Q: The target is a DUF6017 domain-containing protein from Bacillota: MDDPMRIIKQYENYLREKLSIDILIQSNPYEVGRINEIFDLMVDVLCSTAKTIRISGDDKPVDVVKAQFMKIDSGHMEYVLDCLKNQITDIRNVKQYLLATIYNAPLTIDHYYTAKVSYDMAHWKETV

The starting design is a 70-residue minibinder: NLSEKEIRRKKAEMAALRLARKAVASGVPLEFFLDYHEAKHPGDEEAARMIRKKARELLPELLREFRARR

Co-folded model of the target and the binder:
């Protein structure tokens, strides 16, 4: 039977490479804590032995949640960081906010980029 | 430990992914985002070449995935 700590370490190594965590940290040095928090949460979900995980008030089968989390790449990580940074309302349960944001990211990232392109085009003349 | 060359490549790939996703989501041609990015980051022609090549490679798959979600 495999050592649980060895399996967790294997998931950590896999995710760190897949999500380019080291590059994200290098590019966002003031957000290391937030990056590590998202990373640790993803490891916890992917290593979970629960039957369900509660997301947005709904108990979802863990394999469905894991399948969505496996779609996450470095671009989704940048998106999630921006969502967390730009949240105006008080986030009373950061873990639940992150679970929902990561779970939905494969779908919602399109809307995020539509808005960001509109902003960038309105302000591109101001940057050198 | 990643080499300096590998770090530069991964950064270029992340930028390429970002620009290609912007193009797919907005419907604006990828070339606009590539030209804009190069104007903002002058002086690194190798990075610009890597970003342009990778973004063009990524675009068809990202577009297919975008259409499949609709």
């Amino acid at each position: 039977m495999d050592d649980p700590m060895r399996i967790i370490k294997q998931y950590e190594n896999y995710l760190r490479e897949k999500l380019s965590i080291d590059i994200l940290i290098q590019s966002n040095p003031y957000e290391v804590g937030r990056i590590n928090e998202i990373f640790d949460l993803m490891v916890d979900v992917l290593c979970s032995t629960a039957k369900t995980i509660r997301i947005s008030g709904d108990d979802k089968p863990v394999d469905v949640v894991k399948a969505q989390f496996m779609k996450i790449d470095s671009g989704h990580m940048e998106y999630v960081l921006d969502c967390l940074k730009n949240q105006i309302t008080d986030i009373r349960n950061v873990k639940q906010y992150l679970l929902a944001t990561i779970y939905n990211a494969p779908l919602t990232i399109d809307h995020y980029y539509t808005a960001k392109v509109s902003y960038d085009m309105a302000h591109w003349k101001e940057t050198v | 430990n990643l080499s300096e060359k590998e770090i530069r490549r991964k950064k270029a790939e992340m930028a390429a992914l970002r620009l290609a996703r912007k193009a797919v989501a907005s419907g604006v041609p990828l070339e606009f985002f590539l030209d804009y990015h190069e104007a903002k980051h002058p002086g690194d022609e190798e990075a610009a070449r890597m970003i342009r090549k990778k973004a063009r490679e990524l675009l068809p798959e990202l577009l297919r995935e975008f259409r499949a979600r609709r």

Where do they meet?

A: Every structure and binding outcome here is computed, not measured. The site is mostly helical. Binder helix 1 runs from target E17 and I23, past D73 and E78, to Y113 and V117. Helix 2 meets target V117, M121 and W124, and helix 3 reaches D110. Each mutant is built on the baseline, the best design so far.

Q: Does A25→V make a better binder than the starting design?

A: Yes, it is predicted to be far better, and it becomes the baseline. In helix 1, alanine touches target D110 and makes a backbone hydrogen bond to T114. Valine loses that bond but contacts both D110 and Y113, while binder M14 picks up target S20. The larger nonpolar side chain probably fills space beside the tyrosine ring.

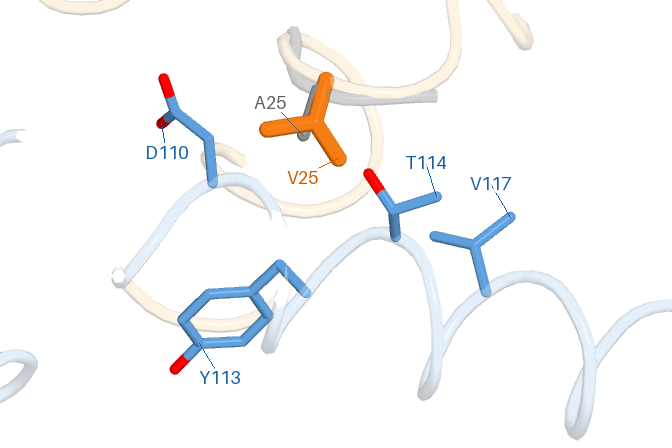
A25→V beside target D110, Y113, T114 and V117, with the old side chain gray, the new one orange and target residues blue. In every panel, a dashed line is a polar contact in that particular model; a bond that most other predictions lack is treated as absent in the text.

Q: Where does R21→Y with F33→Y land relative to the baseline?

A: Far below it in the predictions. Binder R21 forms a salt bridge with target D73 and lies against I109 and Y113, while binder F33 rests on target V117. The mutant cannot be placed reliably on the target, and either mutation could be responsible.

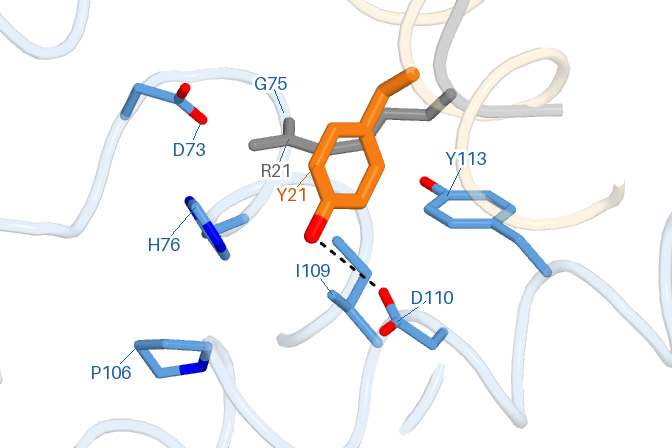
R21→Y among target residues including D73, I109 and Y113.

Q: What does K40→M do to binding?

A: It reduces predicted binding. The helix 2 lysine touches target T127, whereas methionine finds no lasting partner, and binder M14 loses target S20. These small losses may account for the drop.

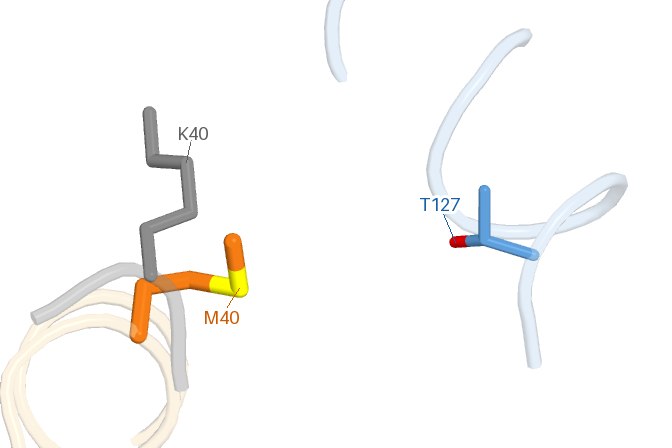
K40→M with target T127.

Q: If the binder carried R21→M, would it bind more strongly?

A: No, binding is expected to weaken greatly, and no dependable bound arrangement emerges. Methionine is long and flexible but cannot replace arginine's salt bridge to target D73. Since this mutation stands alone, it suggests that arginine's charged tip matters here.

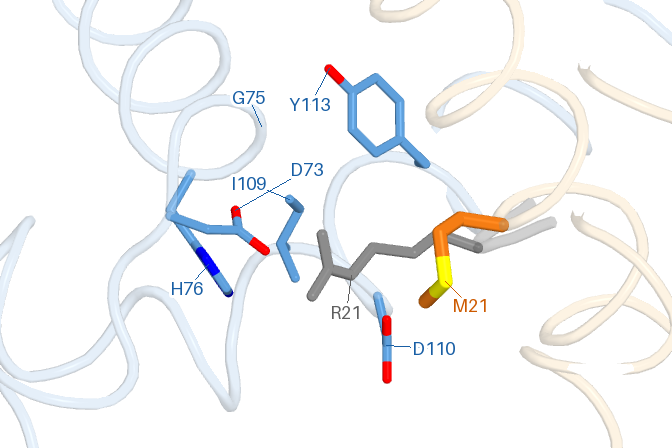
R21→M near target D73, H76, I109 and Y113.

Q: Is the mutant with K10→L and F33→N a better binder?

A: No, it is predicted to be much poorer, with its position on the target uncertain. Binder K10 pairs with target E17 and touches I23, and leucine removes the charge. Asparagine puts a small polar group where binder F33 covers target V117. Both changes could hurt, and their effects cannot be separated.

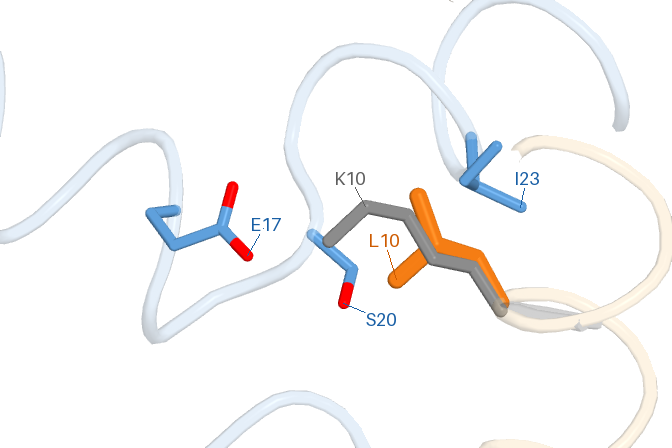
K10→L, overlaid on the baseline's pose, with target E17, S20 and I23.

Q: Where does M14→H fall against the baseline?

A: Far below it, as modelled. From helix 1, methionine nestles among target S20, I23, L24, S74 and E78. Histidine keeps all but E78 and adds a hydrogen bond to S20. A rigid polar ring probably suits nonpolar I23 and L24 too poorly for that bond to compensate.

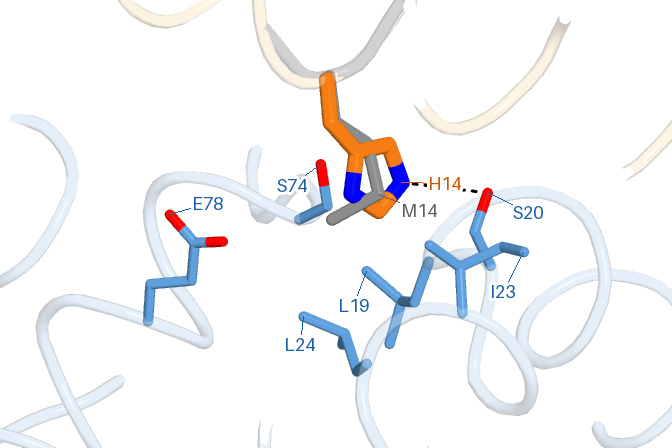
M14→H amid target S20, I23, L24, S74 and E78.

Q: How would you sum up the effect of Y36→R?

A: Predicted binding is essentially unaltered, so the baseline keeps tyrosine. That helix 2 ring lies against target D120, W124 and T127. Arginine contacts only D120, forming a salt bridge, and binder M14 loses target S20. The charge pair may offset the lost packing.

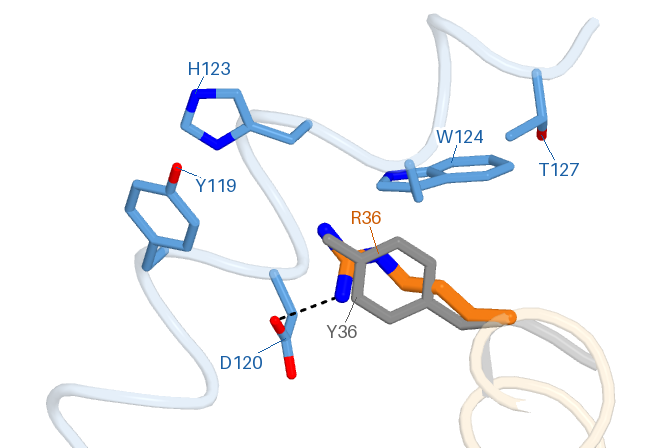
Y36→R near target D120, W124 and T127.

Q: Would Y36→I strengthen binding?

A: No, it is expected to weaken it. Isoleucine only grazes target W124 and gives up D120 and T127. Taken with arginine, this suggests that the position needs enough reach to engage the target, and that hydrophobicity alone is insufficient.

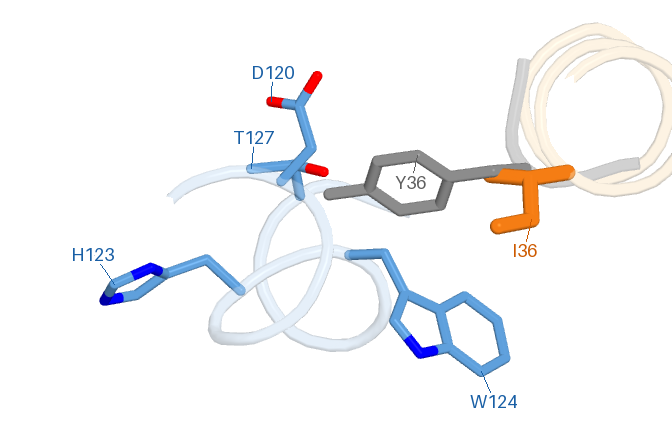
Y36→I with target D120, H123, W124 and T127.

Q: Does L17→F give a better binder?

A: No, a far poorer one by prediction. The helix 1 leucine lightly brushes target D73, S74 and G75. Phenylalanine brushes only D73, and binder M14 loses target S20. The ring may fit awkwardly, but such faint contacts do not explain so large a drop.

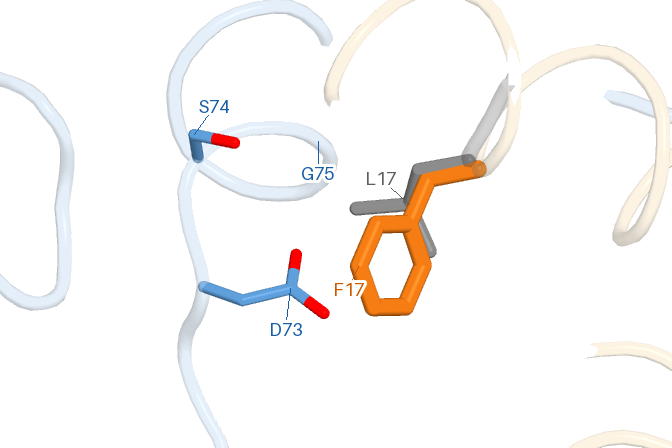
L17→F beside target D73, S74 and G75.

Q: Where does A47→V with R70→Q land?

A: Above the baseline in the predictions, so both mutations carry forward. Binder position 47, in helix 3, has no persistent target contact with either side chain. At the binder's end, glutamine skims target D110, where arginine has no stable partner. Binder M14 loses target S20. These contacts leave the gain unexplained, and neither mutation can take sole credit.

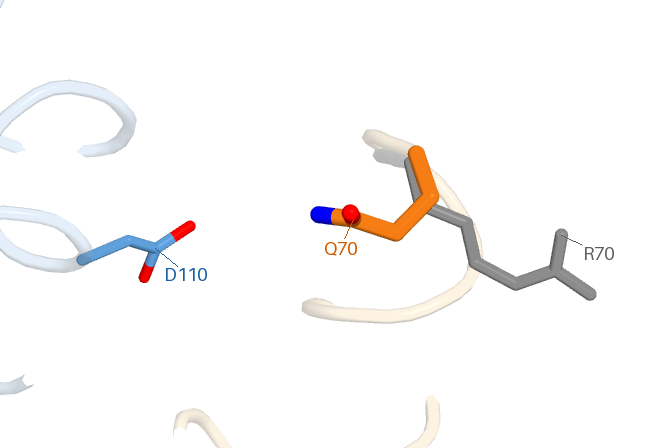
R70→Q with target D110.

Q: What is the consequence of K22→R together with F66→M?

A: Sharply reduced predicted binding, with no trustworthy placement on the target. Binder K22 lies along target Y113, K116 and V117 and pairs with D120, while binder F66 leans on target D110. Arginine keeps the charge but has a broader tip, and methionine removes an aromatic ring. Either might spoil the fit.

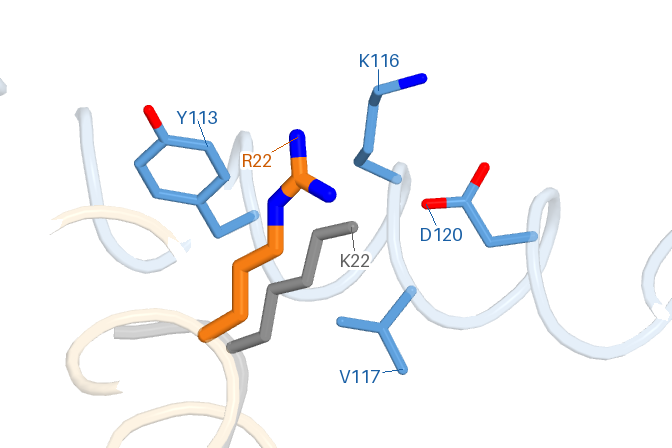
K22→R near target Y113, K116, V117 and D120.

Q: With R69→F, would binding get stronger?

A: No, the modelled binding is much weaker. The helix 3 arginine makes a salt bridge with target D110, while phenylalanine merely grazes target K71. Binder M14 regains target S20, but leaving the aspartate without this partner probably costs much more.

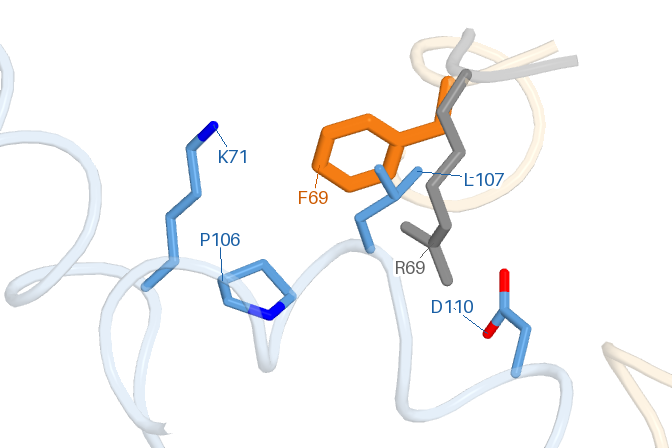
R69→F with target K71, P106, L107 and D110.

Q: Is the K22→H mutant better than the baseline?

A: No, it is predicted to be far poorer, and its bound arrangement is unresolved. Histidine is shorter than lysine and mostly uncharged, so it may be unable to stretch across target Y113 and V117 toward D120.

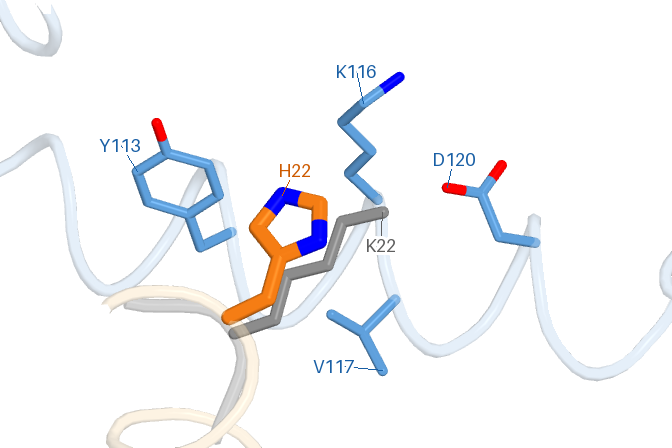
K22→H beside target Y113, K116, V117 and D120.

Q: Where does F32→E stand?

A: Above the baseline in predicted binding, and it becomes the new one. The helix 2 phenylalanine rests on target M121, which glutamate hardly touches. Elsewhere, binder Y36 gains target M121, binder M14 gains target S20, and binder V25 makes a backbone hydrogen bond to target T114. Binder K22 loses its salt bridge to target D120, and binder Y36 and K40 leave target T127. The benefit may come from the interface settling differently, since glutamate itself adds little contact.

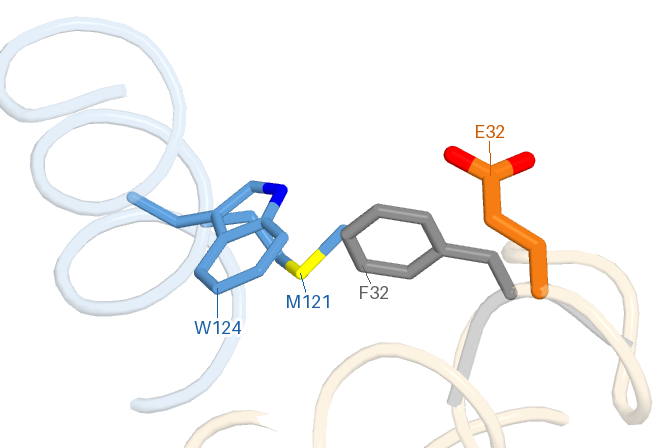
F32→E with target M121 and W124.

Q: What do R18→P and Y36→D together do to binding?

A: They greatly reduce predicted binding. Proline trades arginine's salt bridge with target E78 for contact with Y113, and may distort helix 1. Aspartate loses tyrosine's hold on target D120, M121 and W124, and could be repelled by D120. Binder M14, L17 and V25 also lose their respective links to target S20, D73 and T114. The blame cannot be assigned to one mutation.

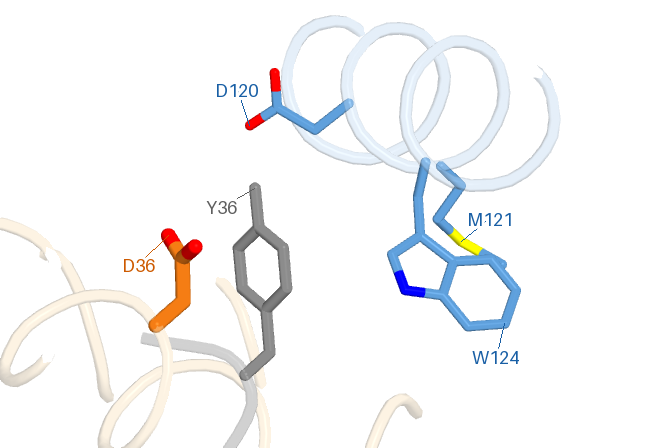
Y36→D near target D120, M121 and W124.

Q: Would K22→Y tighten binding?

A: No, it is expected to loosen it. Lysine now touches target Y113 and V117. Tyrosine keeps both, adds K116 and D120, and hydrogen-bonds to D120. However, binder V25 loses its bond to target T114, and binder Y36 loses target D120 and M121. The ring seems to gain contacts at its neighbours' expense.

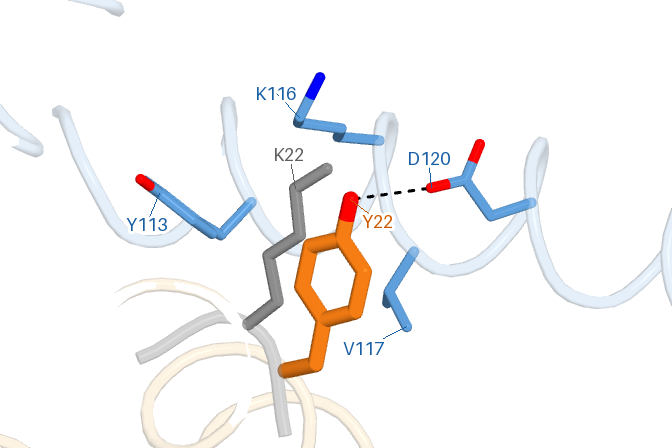
K22→Y with target Y113, K116, V117 and D120.

Q: Does M14→L combined with K22→Y beat the baseline?

A: No, it is a poorer binder by prediction. Methionine touches target S20, I23, L24 and S74, but the shorter, branched leucine reaches only I23. The gains and losses seen with K22→Y recur, and binder R69 picks up target L107. Because K22→Y alone also falls short, leucine's own effect is unclear.

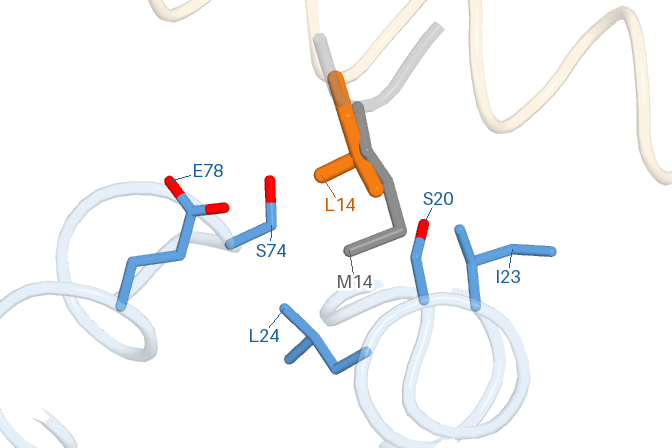
M14→L amid target S20, I23, L24, S74 and E78.

Q: Which design comes out best overall?

A: The one carrying A25→V, F32→E, A47→V and R70→Q. Its interface is modelled with confidence, and it is predicted to bind far better than the start: NLSEKEIRRKKAEMAALRLARKAVVSGVPLEEFLDYHEAKHPGDEEVARMIRKKARELLPELLREFRARQ

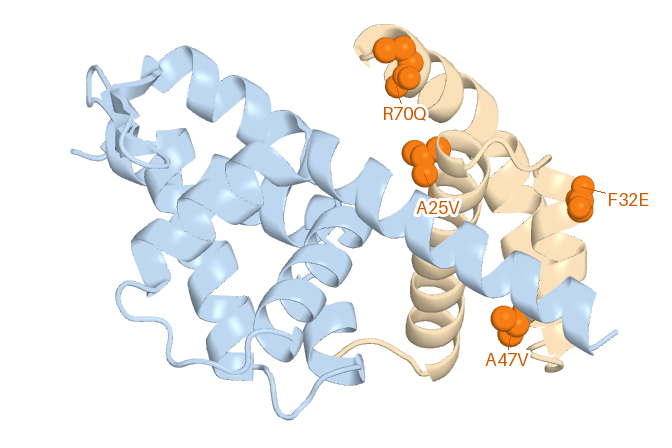
The whole final complex, with the target pale blue, the binder pale orange and side chains that differ from the start as orange spheres.

Q: What does this target want from a binder?

A: The predictions favor positive side chains facing its acidic residues, with close nonpolar packing between them. Binder R21 with target D73 and binder R69 with target D110 have the clearest support. Binder K10 and R18 pair with target E17 and E78, though their evidence comes only from double mutants.

For packing, they favor flexible methionine at binder position 14 against target I23 and L24, valine at 25 against target Y113, and slender lysine at 22 across target Y113 and V117. Binder F33 covers target V117 and M121, though it is never changed alone. Position 36 suits a long side chain, tyrosine or arginine, that reaches target D120, and position 32 does better with glutamate than phenylalanine.

They disfavor rings at binder positions 14, 17, 22 and 69, loss of the charge at 21, and short side chains at 36. An added hydrogen bond does not rescue the rings at 14 or 22, so judge each new contact by what the rest of the interface gives up.